User: The target is a DUF4248 domain-containing protein from Bacteroidaceae: MNLNERSCVAEETGEFRLRIYHKSELARMYFPQSRQKTASQNLSRWIQGCPELWEGLRRMGYEKTRKYYLKPEVELIVKCLGEP

The starting binder is a nanobody: QLQLVETGGGLVKPGGSLRLSCVVSGFSVYRAFMAWVRQAPGKELEWVSSILAYYGKIYYEDSVKGRFTISTDNAKNTLYLQMSSLKPEDTAVYYCARGPPGTTEAAYWGQGTQVTVSS

Co-folded model of the target and the binder:
């Protein structure tokens, strides 16, 4: 099993924790009723559809080929897209 | 359990008003980007309005600006759309949804509530 696909266990009380997330993990948190591929595509579309968010990630050194969002990147995502 | 339930639709004459409600369970309306999206008969989904209440961000599609007001009641975890000066062109099923401005690919959808504007 690929450990990078392991979902983070979060409290169901609605508390979202700001931390590093695997991109696939965060995508499924935003789109829990979608298949993984669809969830990842949709989150990518939301990010790129918000110029402030996309430009902010680029300034932080964001790489499309990385498998994770770093904590500061997650903070910006949440600020622009809301919590999952 | 995640659930979005819309109410408040109905038949109204042109120029009239309606208030749509969406009761949300399973996540915070206050901290999520929430949206109203509508679909008129035979037409594609059309984004109407979005709110991210925690950061005070509110957006409207051009045709509803000045007539519609989106808001939340965080204590009731409820999203609202106050519609005024309604026109026949506003006739549609209105969906409560979770997503940023301009999206018709929302994370969650309600079942929808019918709004009919007709004399």
């Amino acid at each position: 099993m690929n450990l990078n696909e392991r979902s983070c266990v979060a409290e169901e009380t609605g508390e979202f924790r700001l931390r590093i997330y695997h991109k696939s993990e965060l995508a499924r948190m935003y789109f829990p009723q979608s298949r993984q591929k669809t969830a990842s595509q949709n989150l990518s579309r939301w990010i790129q559809g918000c110029p402030e968010l996309w430009e902010g990630l680029r300034r932080m050194g964001y790489e499309k080929t990385r498998k994770y969002y770093l904590k500061p990147e997650v903070e910006l995502i949440v600020k622009c897209l809301g919590e999952p | 359990q995640l659930q979005l339930v819309e109410t408040g639709g109905g038949l109204v004459k042109p120029g009239g008003s309606l208030r749509l409600s969406c009761v949300v369970s399973g996540f915070s309306v206050y901290r999520a980007f929430m949206a109203w999206v509508r679909q008129a008969p035979g037409k594609e989904l059309e984004w109407v309005s979005s709110i991210l209440a925690y950061y005070g961000k509110i957006y409207y599609e051009d045709s509803v600006k000045g007539r519609f007001t989106i808001s939340t009641d965080n204590a009731k975890n409820t999203l609202y759309l106050q519609m005024s000066s309604l026109k026949p062109e506003d006739t549609a099923v209105y969906y409560c949804a979770r997503g940023p401005p301009g999206t018709t690919e929302a994370a969650y959808w309600g079942q929808g509530t019918q709004v009919t504007v007709s004399s």

Where does it sit?

Expert: Its CDR1 and CDR2 loops meet the target's C-terminal stretch from K79 to E83, while CDR3 reaches that end through P84, along with target F31, P32, R45 and W46. Numbering is sequential along each chain, not an antibody scheme. Every structure and binding outcome here is predicted from a model of the interface, not measured.

User: Is complex formation favoured or disfavoured by A106->M in the binder?

Expert: Favoured, in the prediction, so M106 enters the running best. Both alanine and methionine at this CDR3 position only graze target F31 and W46, so the contacts don't explain the gain.

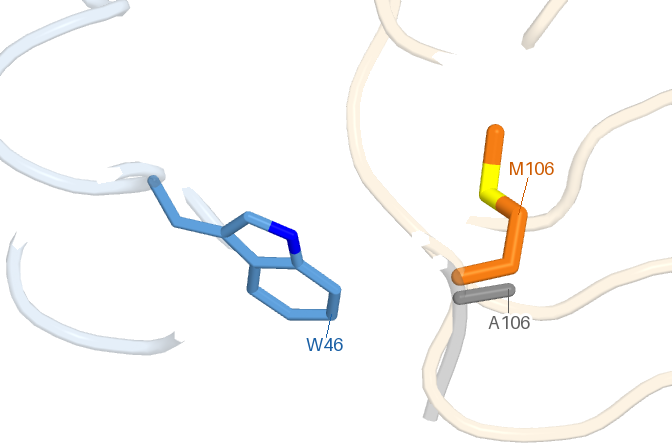
A106->M beside target W46, with the old side chain gray, the new one orange and target residues blue. Dashes in these pictures mark polar contacts in a single prediction; the text counts only contacts that most of the models share.

User: Briefly: L52->Q and binding?

Expert: Predicted to impair it, so L52 stays. This CDR2 leucine rests against target G82, whereas glutamine only brushes V78, K79 and G82. Glycine leaves its backbone exposed, and a flexible polar side chain may cover it less well.

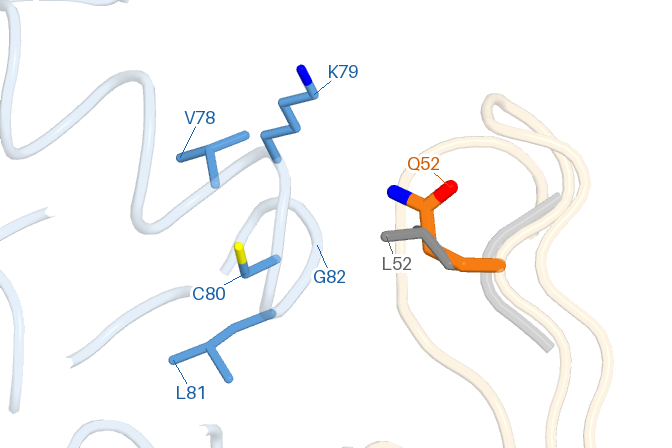
L52->Q beside target V78 through G82.

User: Does Y108->F give better affinity than the running best has?

Expert: No, about equal predicted affinity, and Y108 is kept this round. The CDR3 ring lies against target P32 either way, and phenylalanine also reaches Q33. The hydroxyl seems to contribute little.

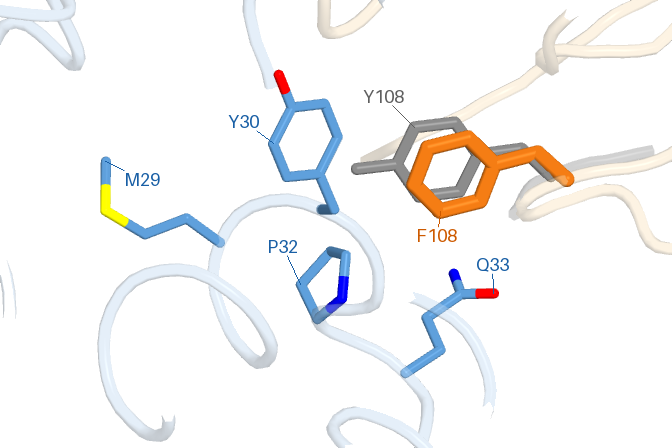
Y108->F near target M29, Y30, P32 and Q33.

User: Imagine a version differing from the running best only by L52->I. How would its affinity compare?

Expert: Lower, by the model, so leucine remains. Both residues contact target G82, which leaves the loss unexplained. Isoleucine is similarly hydrophobic but branches nearer the backbone, so shape may matter here.

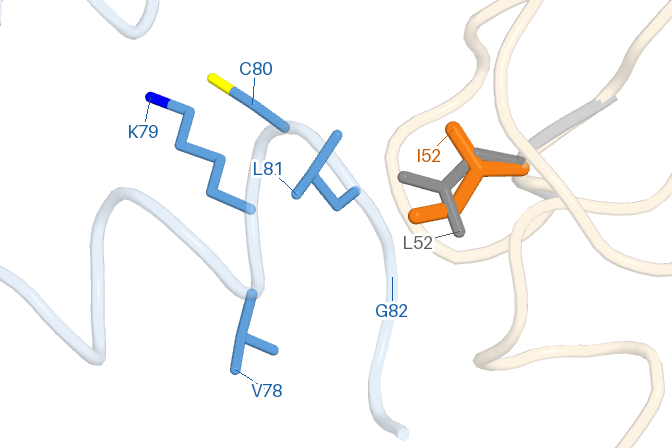
L52->I alongside target V78 through G82.

User: Is R31->S worth synthesizing if my goal is tighter binding?

Expert: No, it is expected to bind worse, and R31 stays. In CDR1, arginine lies against target E83, forming a salt bridge and a backbone-to-backbone hydrogen bond. Serine keeps the contact and backbone bond and adds another hydrogen bond, but that apparently cannot replace the charge pairing.

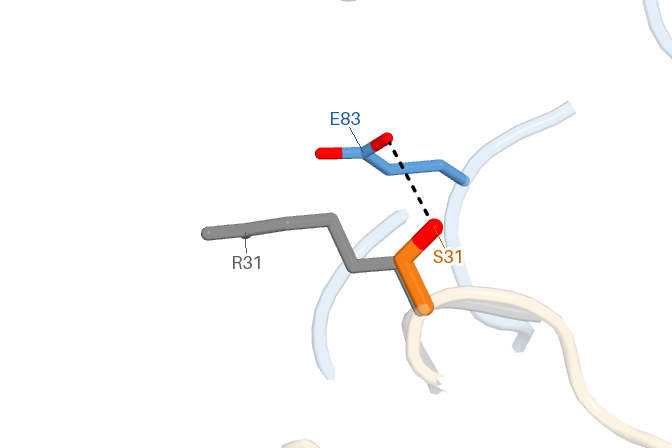
R31->S next to target E83.

User: Is complex formation favoured or disfavoured by F33->R?

Expert: Strongly disfavoured in the model, so the change is dropped. The CDR1 phenylalanine sits against target C80 and L81, while arginine offers only a hydrogen bond to the C80 backbone. Putting a charge on this nonpolar patch probably costs more than that bond returns.

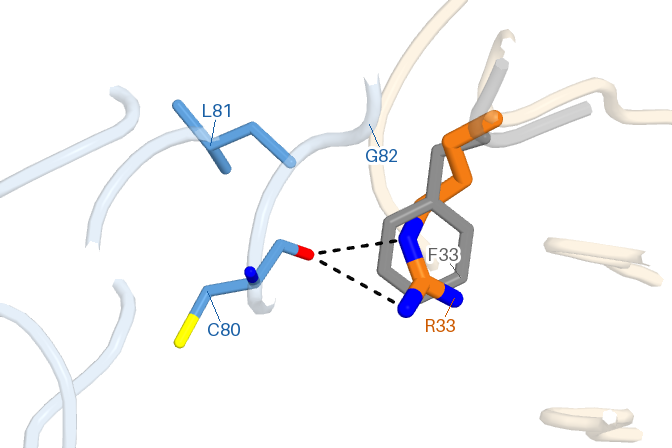
F33->R near target C80, L81 and G82.

User: Briefly: R31->Y and binding?

Expert: It impairs predicted binding, so arginine stays. Tyrosine keeps the backbone bond and contact with target E83 and reaches target R6, while binder Y54 picks up target M1. The salt bridge is gone, however, as with serine, suggesting that charge matters more here than added surface.

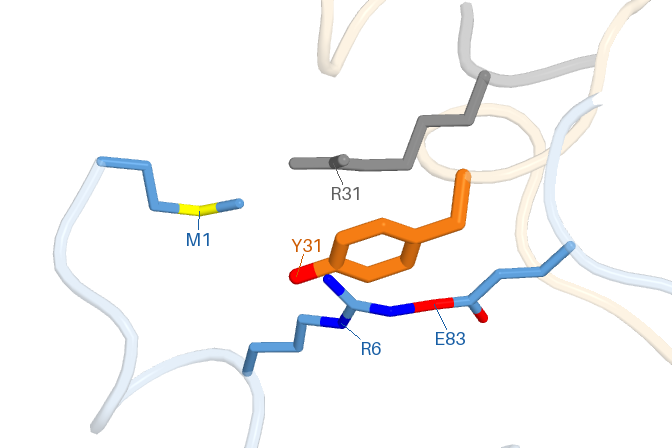
R31->Y with target M1, R6 and E83.

User: Does L52->F + K57->T give better affinity than the running best has?

Expert: No, far poorer predicted affinity, and neither change is kept. Phenylalanine still meets target G82. Further along CDR2, lysine's hydrogen bond to the target K79 backbone disappears, and threonine makes no lasting contact. This round alone cannot divide the blame.

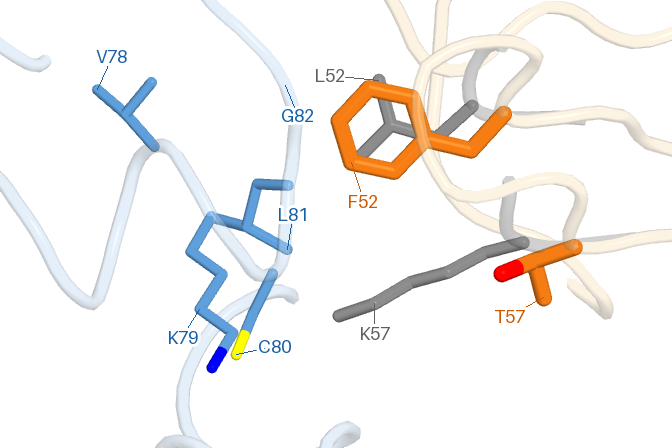
L52->F + K57->T beside target V78 through G82.

User: Suppose the only difference from the running best is K57->T. How does affinity compare?

Expert: It is computed to be lower, so K57 stays. Threonine is probably too short to reach the target K79 backbone. Binder R98 also shifts, giving up target P84 for contact with Y30 and a hydrogen bond to the L81 backbone. The loss is smaller than the pair's, implying that L52->F adds harm there.

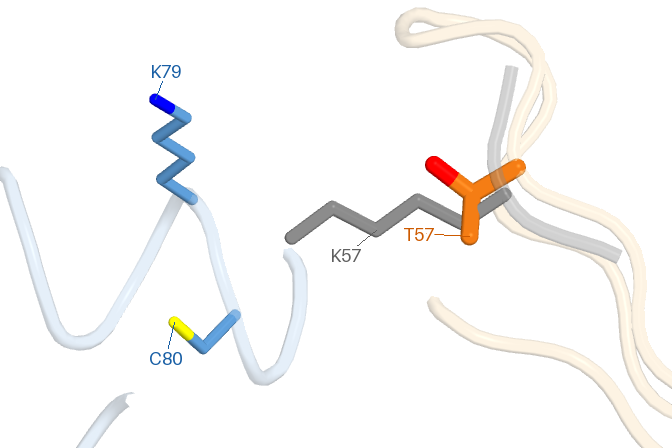
K57->T near target K79 and C80.

User: Is R98->E worth synthesizing for tighter binding?

Expert: No, it is predicted to bind far worse, and R98 remains. This CDR3 arginine hydrogen-bonds to the backbone of target E83 and P84 and leans on P84. With glutamate, the model finds no reliable placement for the binder. Repulsion from the target's acidic end is a plausible cause.

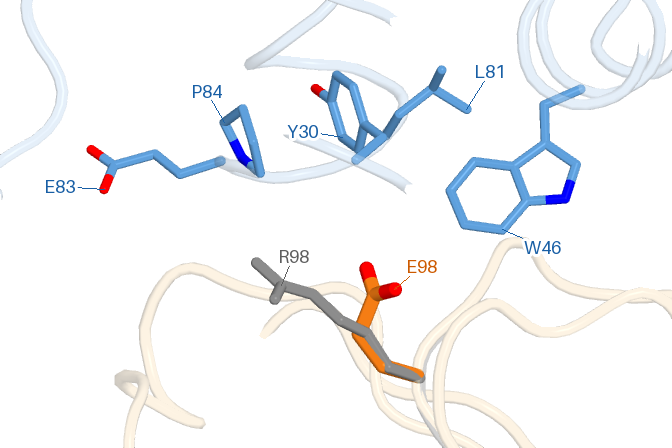
R98->E, overlaid on the earlier design's pose, with target Y30, W46, L81, E83 and P84.

User: Is complex formation favoured or disfavoured by Y55->W + R98->Y?

Expert: Heavily disfavoured in the prediction, so both are discarded. Either ring at CDR2 position 55 rests on target K79. Binder Y98 keeps the bond to the target E83 backbone and still touches P84, but loses the P84 hydrogen bond and the positive charge. That may be the cost, though tryptophan could contribute.

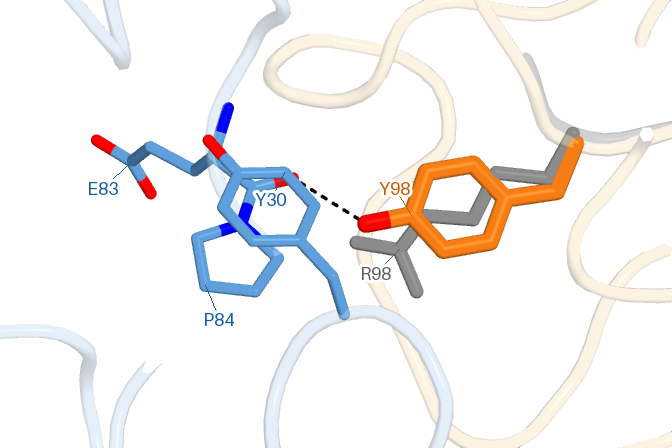
R98->Y, with the old binder overlaid on the new pose, near target Y30, E83 and P84.

User: Briefly: R31->Y + F33->V and binding?

Expert: It sharply impairs modelled binding, and neither is carried forward. Tyrosine again forfeits the salt bridge to target E83, while valine touches target L81 but not C80. The pair fares worse than R31->Y alone, so valine may be too small here.

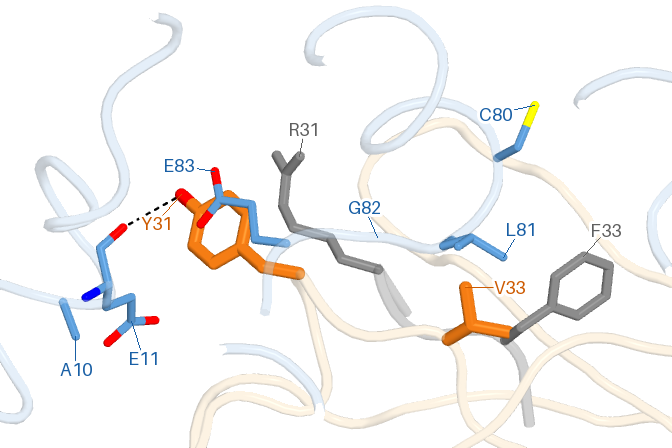
R31->Y + F33->V with target A10, E11 and C80 through E83.

User: Does L52->W give better affinity than the running best has?

Expert: No, much poorer predicted affinity, so L52 stays. Leucine's contact with target G82 gives way to a complex that cannot be modelled with confidence. Together with glutamine, isoleucine and phenylalanine, tryptophan suggests a spot that selects for leucine's particular size and shape.

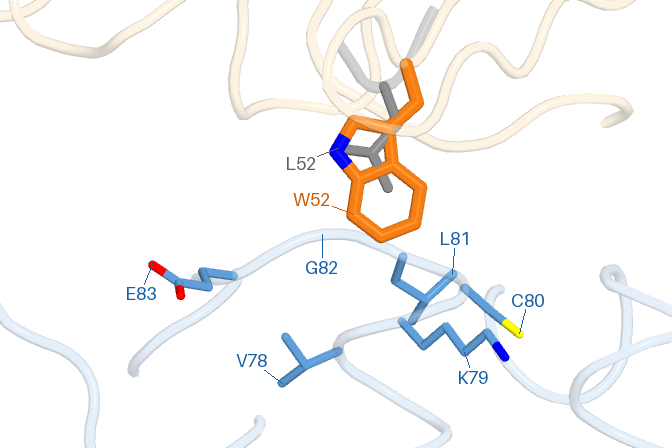
L52->W beside target V78 through E83.

User: Imagine the running best with just R98->V + A107->F. How would its affinity compare?

Expert: Far lower in the prediction, and both are dropped. Beforehand, R98 bonds to the target's last two residues, and A107 in CDR3 nestles against target F31 and W46. The variant has no dependable bound arrangement. Losing arginine's bonds, crowding from the new ring, or both could be responsible.

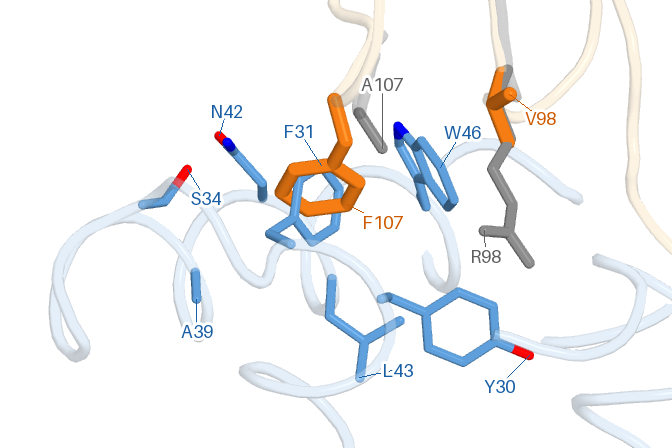
R98->V + A107->F, overlaid on the earlier design's pose, near target Y30, F31, N42 and W46.

User: Is E105->M worth synthesizing if I want tighter binding?

Expert: Yes, likely worth it: predicted binding improves, and M105 joins the running best. The CDR3 glutamate forms a salt bridge with target R45. Methionine gives that up but lies along target N42, R45 and W46, keeping its own backbone's hydrogen bond to W46. Broader packing seems to outweigh the charge pair, perhaps because glutamate is costly to strip of water.

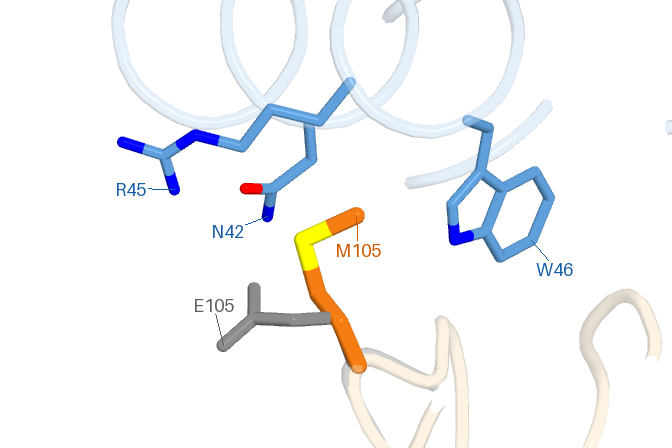
E105->M beside target N42, R45 and W46.

User: Is complex formation favoured or disfavoured by P100->W?

Expert: Strongly disfavoured, the model predicts, so P100 stays. This CDR3 proline sits against target W46 and L81, and tryptophan touches both plus C50. The contacts don't account for the loss, but proline may hold the loop in shape, or tryptophan may be too bulky.

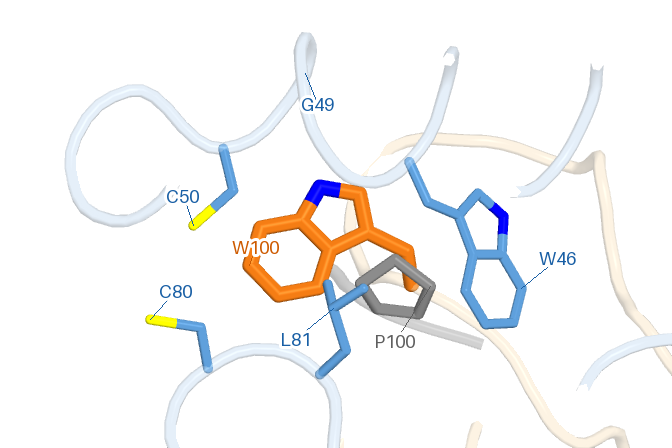
P100->W among target W46, G49, C50, C80 and L81.

User: Briefly: F33->I + Y108->F and binding?

Expert: Predicted to improve it, so both enter the running best. Binder I33 keeps target L81 but lets go of C80, and F108 touches target Q33 as well as P32. Elsewhere, binder Y55 gains target V78, binder K57 forms a salt bridge with target E52, and binder M105 reaches target F31. The interface may be settling more closely overall. Y108->F alone is about neutral, which points toward isoleucine, but that comparison lacks M105, so the credit stays with the pair.

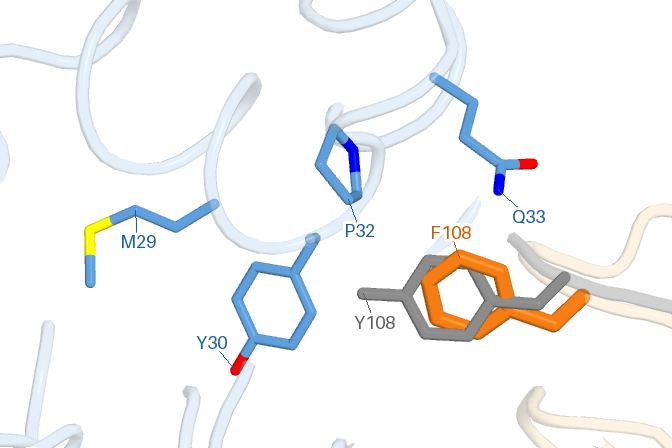
Y108->F alongside target M29, Y30, P32 and Q33.

User: Which design is best overall?

Expert: The one carrying F33->I + E105->M + A106->M + Y108->F. It is predicted to bind far better than the start, with a confidently modelled interface.

Its sequence is: QLQLVETGGGLVKPGGSLRLSCVVSGFSVYRAIMAWVRQAPGKELEWVSSILAYYGKIYYEDSVKGRFTISTDNAKNTLYLQMSSLKPEDTAVYYCARGPPGTTMMAFWGQGTQVTVSS

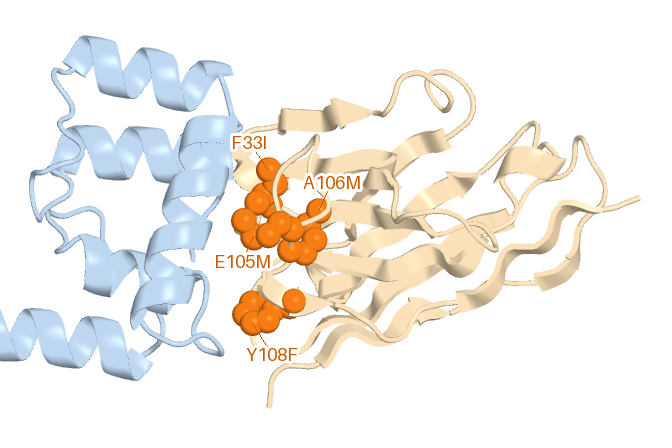
The whole final complex, with the target pale blue, the binder pale orange and side chains that differ from the start as orange spheres.

User: What does this target want from a binder?

Expert: The predictions favour long, positive side chains around the target's C-terminal stretch. Binder R31 pairs with target E83, binder R98 bonds to the E83 and P84 backbone, and binder K57 reaches target E52 and the K79 backbone.

Nearby, they favour nonpolar residues of a particular fit: leucine at binder position 52 over target C80 and G82, isoleucine or phenylalanine at 33 against L81, and proline at 100 against W46 and L81. Binder Y55 covers target V78 and K79.

Along the rest of CDR3, they favour hydrophobic packing, with binder M105 and A107 against target F31 and W46, and an aromatic ring at 108 on target P32. Binder M106 helps without a clear contact to explain it.

They argue against removing those three positive charges, putting a charge at binder position 33, replacing L52 even with isoleucine, or placing tryptophan at 52 or 100. Extra contacts alone do not promise better predicted binding.